Substitutions in a nanobody designed against a DksA/TraR C4-type zinc finger protein

Target sequence: MTVAIHQTEAVADEPLELLRGMLAEQFALHTARLAELAVSEGLPDGGEDQHTLDVLATASRQAIRDAARALQRMAEGTYGLCENCHQSIPLGRLRAMPDARYCTRCRPHIGRRRWT

Starting nanobody (VHH) sequence: QVQLVESGGGVVQTGDSLMLSCTVSGHTSGILALGWFRQTPRKQREFVAAILVKVDDPIYGNSVKGRFTVSRDNAKNMVYLRMNSLKPEDTAVYFCAVDKNRKTFSIDPNDWDYWGQGTQVTVSS

The two are predicted to dock like this:
Amino acid sequence: MTVAIHQTEAVADEPLELLRGMLAEQFALHTARLAELAVSEGLPDGGEDQHTLDVLATASRQAIRDAARALQRMAEGTYGLCENCHQSIPLGRLRAMPDARYCTRCRPHIGRRRWT
Amino acid sequence: QVQLVESGGGVVQTGDSLMLSCTVSGHTSGILALGWFRQTPRKQREFVAAILVKVDDPIYGNSVKGRFTVSRDNAKNMVYLRMNSLKPEDTAVYFCAVDKNRKTFSIDPNDWDYWGQGTQVTVSS
């Protein structure tokens, strides 16, 4: 019996370094954004500003989580593999969305299915 | 200038649970992540789990996901690792660690700034 334990469909070295830089920048940008939003939350101005701040903070927290998980997967050698089906995520998709977790086939269950 | 002290290690049986604690003191402003690593003889330290402080959200290593839970209590300056369904493969010295001086997340132990002394966890068959 042969057990194939390998990551042959993971992203190659050259594109990987570029994507790592994009993810590190995403993490840093949204970390700074949360700090800015925390300062704005302390201002005496209005409840509707609070709802907007909550939406923006939620989006930034998600961007931080997604970047951190992608960076973790790079270090573990599994970056670029769909978390559902384990097939390669196309490089073009990763260039457009470096923190993508799923291939196009599996992605419909994440956001598109709700109200289209 | 961050001091970390682990406690709660010991000898347990396969399938048992154990909770490790880490007291975090000193210059604690600006911490990016609070985490746990483990090490067996002849191997490099392996990432176990961390909390991303800015989002208060955990990240887990693949070998412990679903079995371990990392949490913190800011009022007590404590970070915890609850380990369920322990296996002999979990036997290691467990280290509490702090990443304070980076602007991005990493599971590479060389990128973490402060370390505790470690606590031994031994899981018997």

The site is a helical surface formed by two stretches of the target, A24 to L34 and R61 to E76. In the starting design, target F27 meets binder L32 from CDR1 and F105 from CDR3, while target A68 meets binder L52, I59 and F105. Binder D57 forms salt bridges with target R65 and R69, and the framework hydrogen-bonds to target Q72 and E76. Residues are numbered sequentially along each chain, not by an antibody scheme. All structures and outcomes are computational predictions, with nothing measured in the laboratory.

Round 1. L32N, in CDR1, is expected to give a much weaker binder than the starting design. The leucine rests against target F27, and with asparagine the nanobody cannot be placed reliably on the target. In this sequence background, exchanging a hydrocarbon side chain for a polar amide may cost needed support at the aromatic ring.

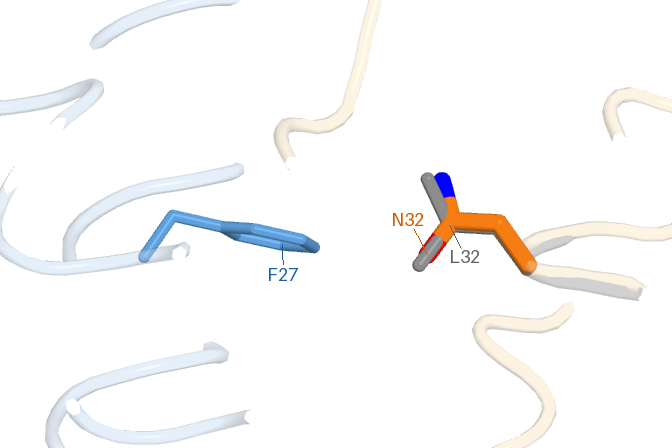
L32N overlaid on the earlier design's pose beside target F27, with the old side chain gray, the new one orange and the target blue. Dashes in these pictures mark polar contacts in a single prediction; only those that persist from model to model count as bonds in the text.

Round 2. K103I, in CDR3, is expected to make the nanobody a much weaker binder. The lysine only grazes target F27 and A28, yet the variant has no dependable binding mode. Such slight contacts do not explain the loss, although a β-branched residue might alter the shape of the loop.

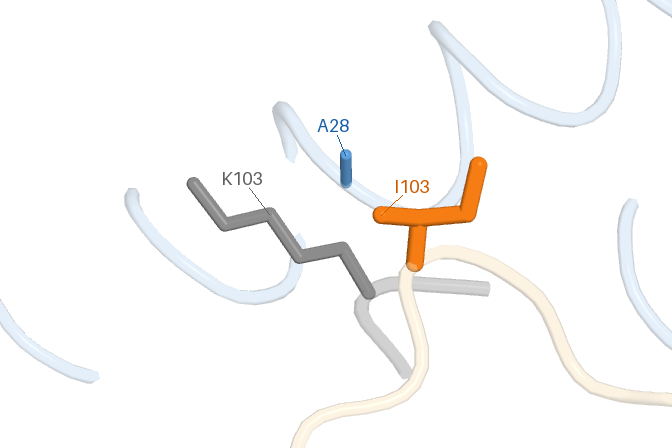
K103I overlaid on the earlier pose, near target A28.

Round 3. With T104Y + F105S in CDR3, the design is expected to be a much weaker binder. Binder T104 originally touches target A24, and F105 lies against target F27 and A68. No convincing complex emerges for the variant. Loss of the phenyl ring or crowding by the tyrosine could be responsible, and this round cannot separate them.

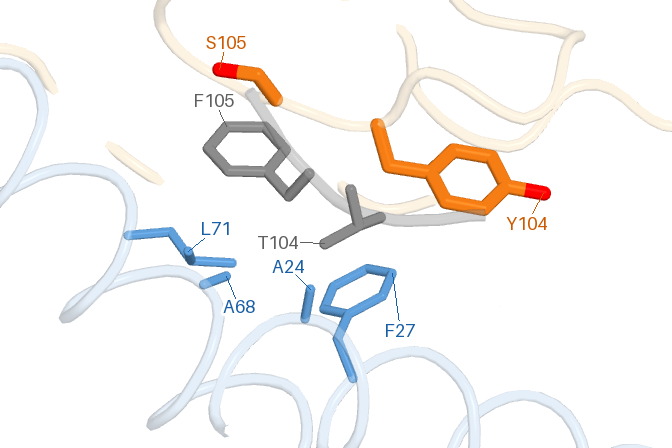
T104Y + F105S overlaid on the earlier pose, with target A24, F27, A68 and L71.

Round 4. K54L, in CDR2, is expected to give a stronger binder. The lysine contacts target T31, whereas leucine contacts both T31 and L34. This uncharged part of the helix plausibly suits a nonpolar side chain better than a long, charged one. The K54L design becomes the running best.

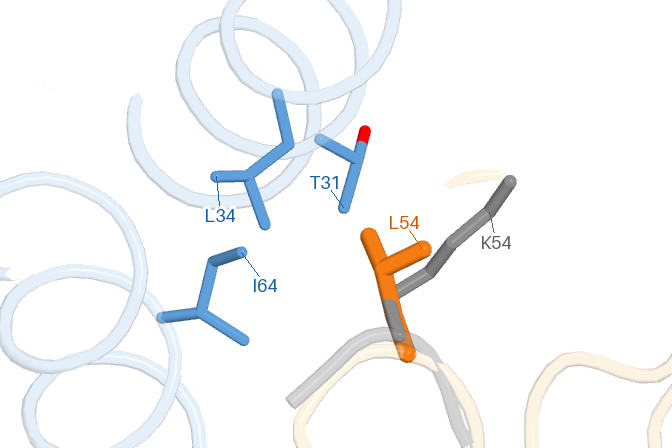
K54L with target T31, L34 and I64.

Round 5. The F105L variant is expected to be a much weaker binder than the running best. Leucine retains the contacts with target F27 and A68 and adds L71, while binder I107 loses its contact with target Q72. Hydrophobicity alone seems insufficient here, and the flat ring may fit the surface in a way that also positions the rest of CDR3.

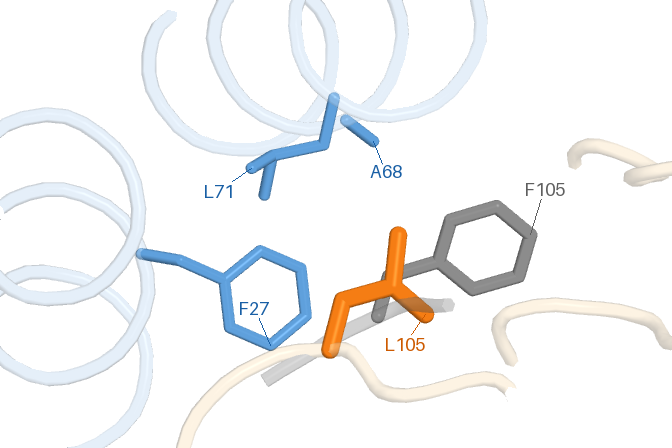
F105L with target F27, A68 and L71.

Round 6. V55S + F105Y, in CDR2 and CDR3, is expected to produce a much weaker binder. Binder V55 sits against target R61 and I64, and F105 against F27 and A68, but the variant's placement is uncertain. Both substitutions bring a hydroxyl into a largely nonpolar contact, where shedding water may be costly. The pair does not show how tyrosine would fare alone.

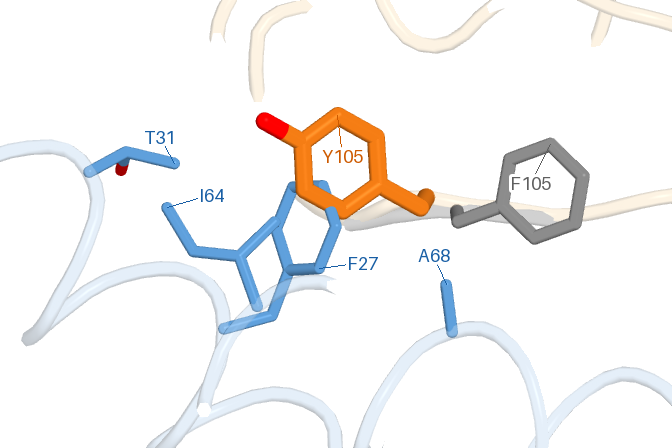
F105Y overlaid on the earlier pose, with target F27, T31, I64 and A68.

Round 7. L32N, now made in the design carrying K54L, is expected to give a stronger binder. Asparagine lies against target F27 just as leucine does, so the contacts do not explain the gain. The only sequence difference from the round 1 variant is K54L, which may steady the complex enough to accommodate the amide. K54L + L32N becomes the running best.

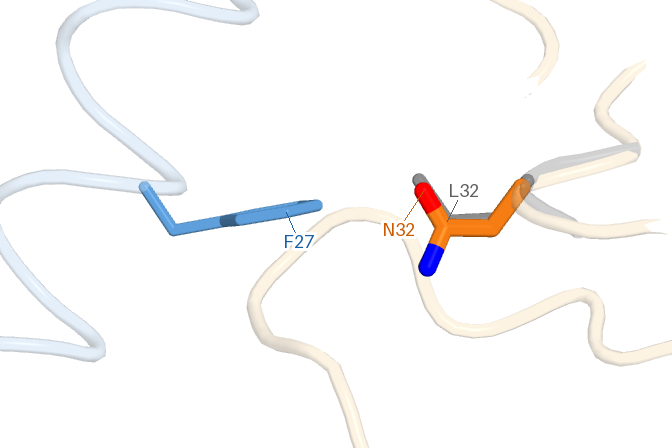
L32N beside target F27.

Round 8. With T104G in CDR3, the nanobody is expected to be a weaker binder. In the running best, the threonine only brushes target A24, F27 and L71, and glycine does the same. The cause may therefore lie within the binder, since glycine adds backbone freedom directly beside F105.

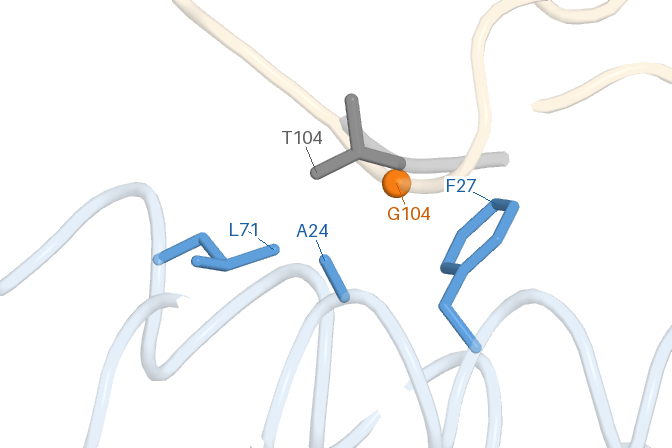
T104G with target A24, F27 and L71.

Round 9. I107V, in CDR3, is expected to leave binding strength about the same. Isoleucine reaches target Q72, A75 and E76, while the shorter valine keeps only Q72. Elsewhere, binder D57 regains a salt bridge with target R69 and binder I59 gains contact with Q72, which may compensate. The running best retains I107.

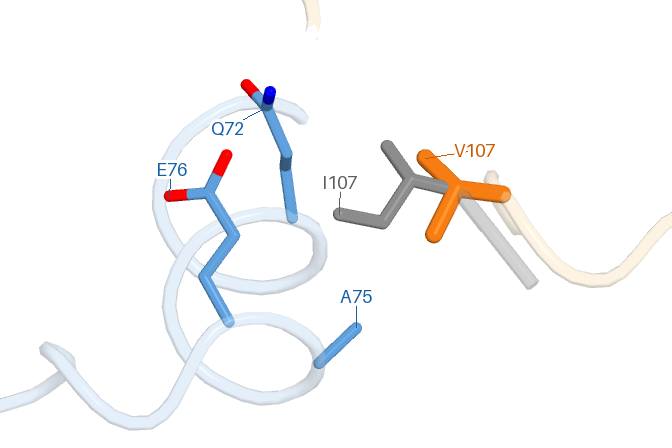
I107V with target Q72, A75 and E76.

Round 10. The CDR2 substitution V55Y is expected to yield a weaker binder. Tyrosine keeps valine's contacts with target R61 and I64 and extends to L34, while binder L54 gains contact with target A35. The broader contact does not account for the result. One possibility is that the large ring fits less comfortably between the helices than compact valine does.

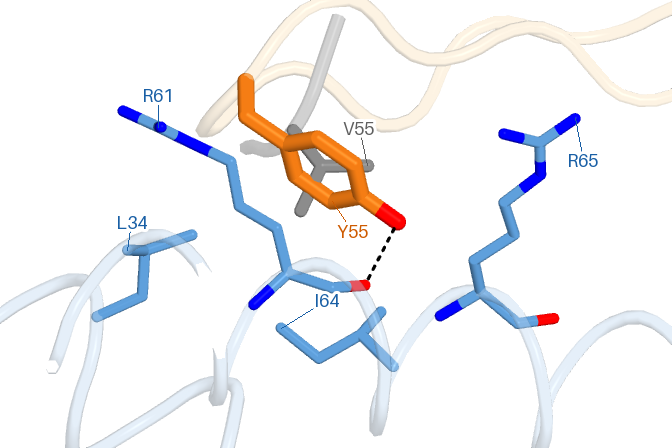
V55Y with target L34, R61, I64 and R65.

Round 11. R102I + F105D, both in CDR3, is expected to give a much weaker binder. Binder R102 lies along target T31 and F105 covers target F27 and A68, but the variant finds no reliable position. A carboxylate on this nonpolar patch is a plausible cause, though the effect of R102I is not isolated.

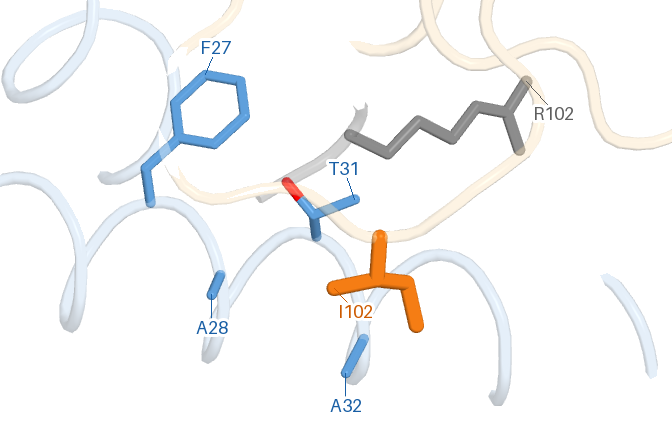
R102I overlaid on the earlier pose, with target F27, A28, T31 and A32.

Round 12. With L54A + R102K, in CDR2 and CDR3, the design is expected to be a stronger binder. Leucine's contact with target T31 gives way to alanine's light touch on T31, L34 and I64, while lysine keeps arginine's contact with T31. These contacts do not explain the gain, and neither substitution can be credited alone. The tolerance of alanine suggests that round 4 may owe more to removing lysine than to adding leucine's bulk. Both substitutions join L32N in the running best.

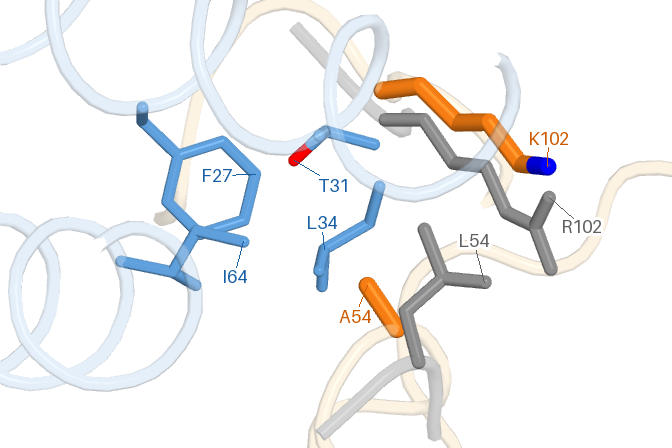
L54A + R102K with target F27, T31, L34 and I64.

Round 13. F105I is expected to make the running best a much weaker binder. Isoleucine still touches target F27 and A68, but binder L52 loses its contact with F27, while binder V55 gains one with target R65. As with leucine, an aliphatic replacement appears unable to reproduce the ring's fit, and neighbouring contacts shift.

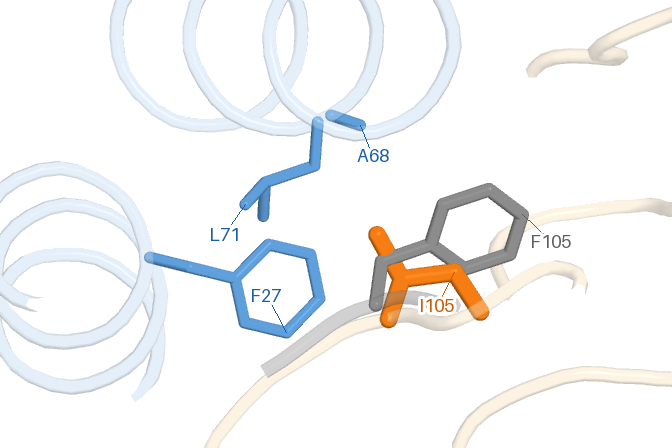
F105I with target F27, A68 and L71.

Round 14. The T104V variant is expected to be a weaker binder. Valine settles against target A24, which threonine only skims along with F27 and L71, but binder L52 loses contact with target F27. The two side chains are similar in shape, and both valine and glycine lack the hydroxyl. That group may help to organize or solvate the loop.

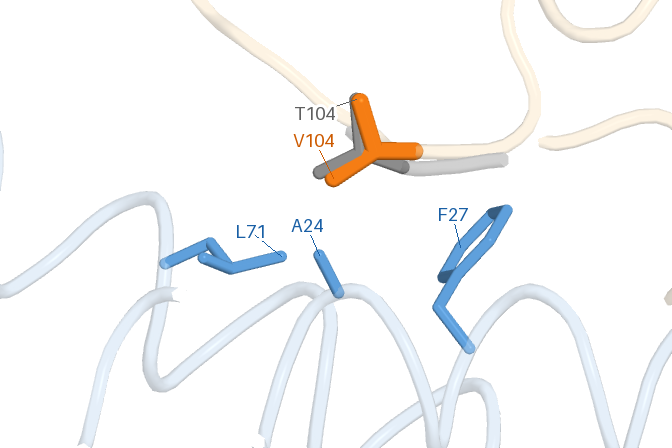
T104V with target A24, F27 and L71.

Round 15. F105D alone is expected to give a much weaker binder. With aspartate replacing the ring that meets target F27 and A68, no trustworthy complex is predicted. A short, charged side chain probably covers this patch poorly and is costly to bury. F105D could thus suffice to explain round 11, although the background differs.

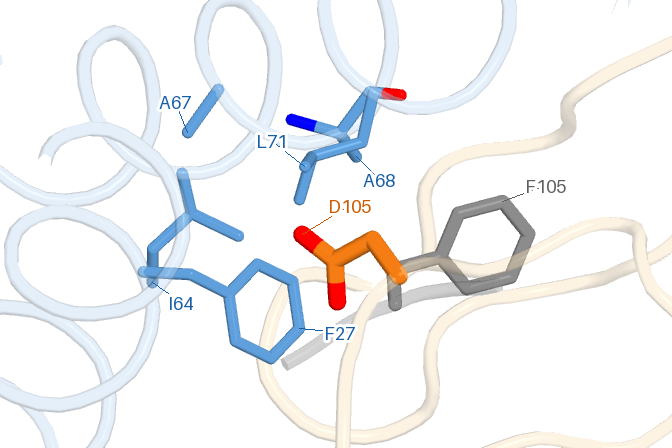
F105D overlaid on the earlier pose, with target F27, I64, A67, A68 and L71.

Round 16. With V55S alone, the nanobody is expected to be a much weaker binder. Valine nestles against target R61 and I64, whereas the serine variant cannot be positioned with confidence. Serine probably offers too little nonpolar surface for the isoleucine and the arginine's hydrocarbon stem. Together with V55Y, this suggests a preference for a compact hydrophobic residue.

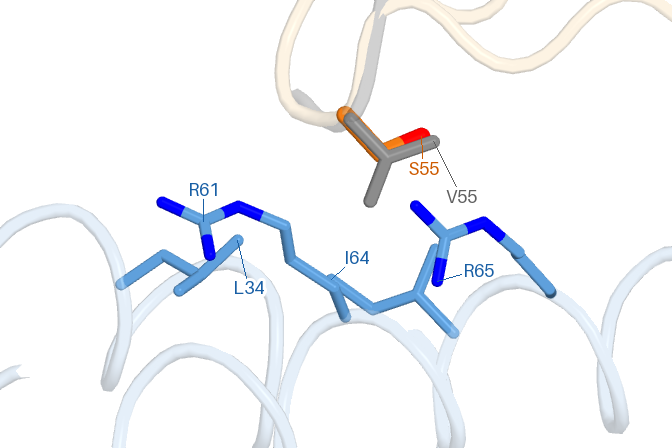
V55S overlaid on the earlier pose, with target L34, R61, I64 and R65.

The best design overall comes from round 12 and carries L32N + K54A + R102K relative to the start. It is expected to be a much stronger binder than the starting nanobody, and its interface is predicted with confidence.

Final sequence: QVQLVESGGGVVQTGDSLMLSCTVSGHTSGINALGWFRQTPRKQREFVAAILVAVDDPIYGNSVKGRFTVSRDNAKNMVYLRMNSLKPEDTAVYFCAVDKNKKTFSIDPNDWDYWGQGTQVTVSS

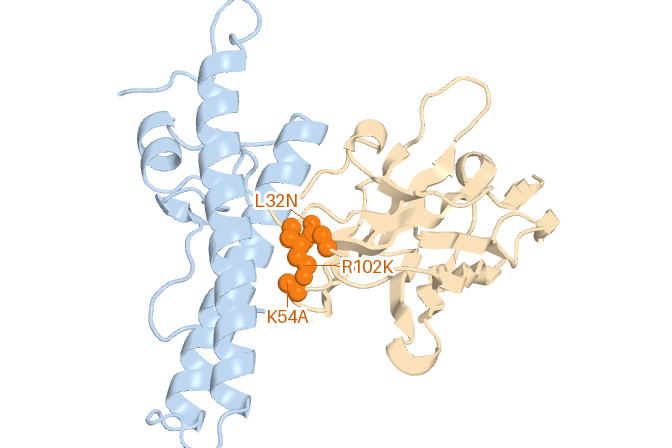
The whole final complex, with the target pale blue, the binder pale orange and the substituted side chains N32, A54 and K102 as orange spheres.

For this target, the predictions favor a binder that covers the nonpolar surface around target F27, I64 and A68. The clearest preferences are phenylalanine at binder position 105, against F27 and A68, and compact valine at 55, against R61 and I64. Binder N32 and L52 also meet target F27, binder I59 meets A68 and Q72, and binder K102 meets T31. At binder position 107, beside target Q72, isoleucine and valine serve about equally. The modelled polar contacts are a salt bridge from binder D57 to target R65 and hydrogen bonds from the binder Y60 backbone to Q72 and from binder N62 to E76. These positions are untested, as is binder K65, which lies near the like charge of target R69.

Around this core, the predictions favor keeping binder K103 and T104 and placing a nonpolar residue at 54, with the best result from A54 paired with K102. Asparagine at 32 is favored only after K54 has been replaced. They disfavor aliphatic or charged replacements at 105, serine or bulky tyrosine at 55, isoleucine at 103, and glycine or valine at 104, even where the replacement touches more of the target.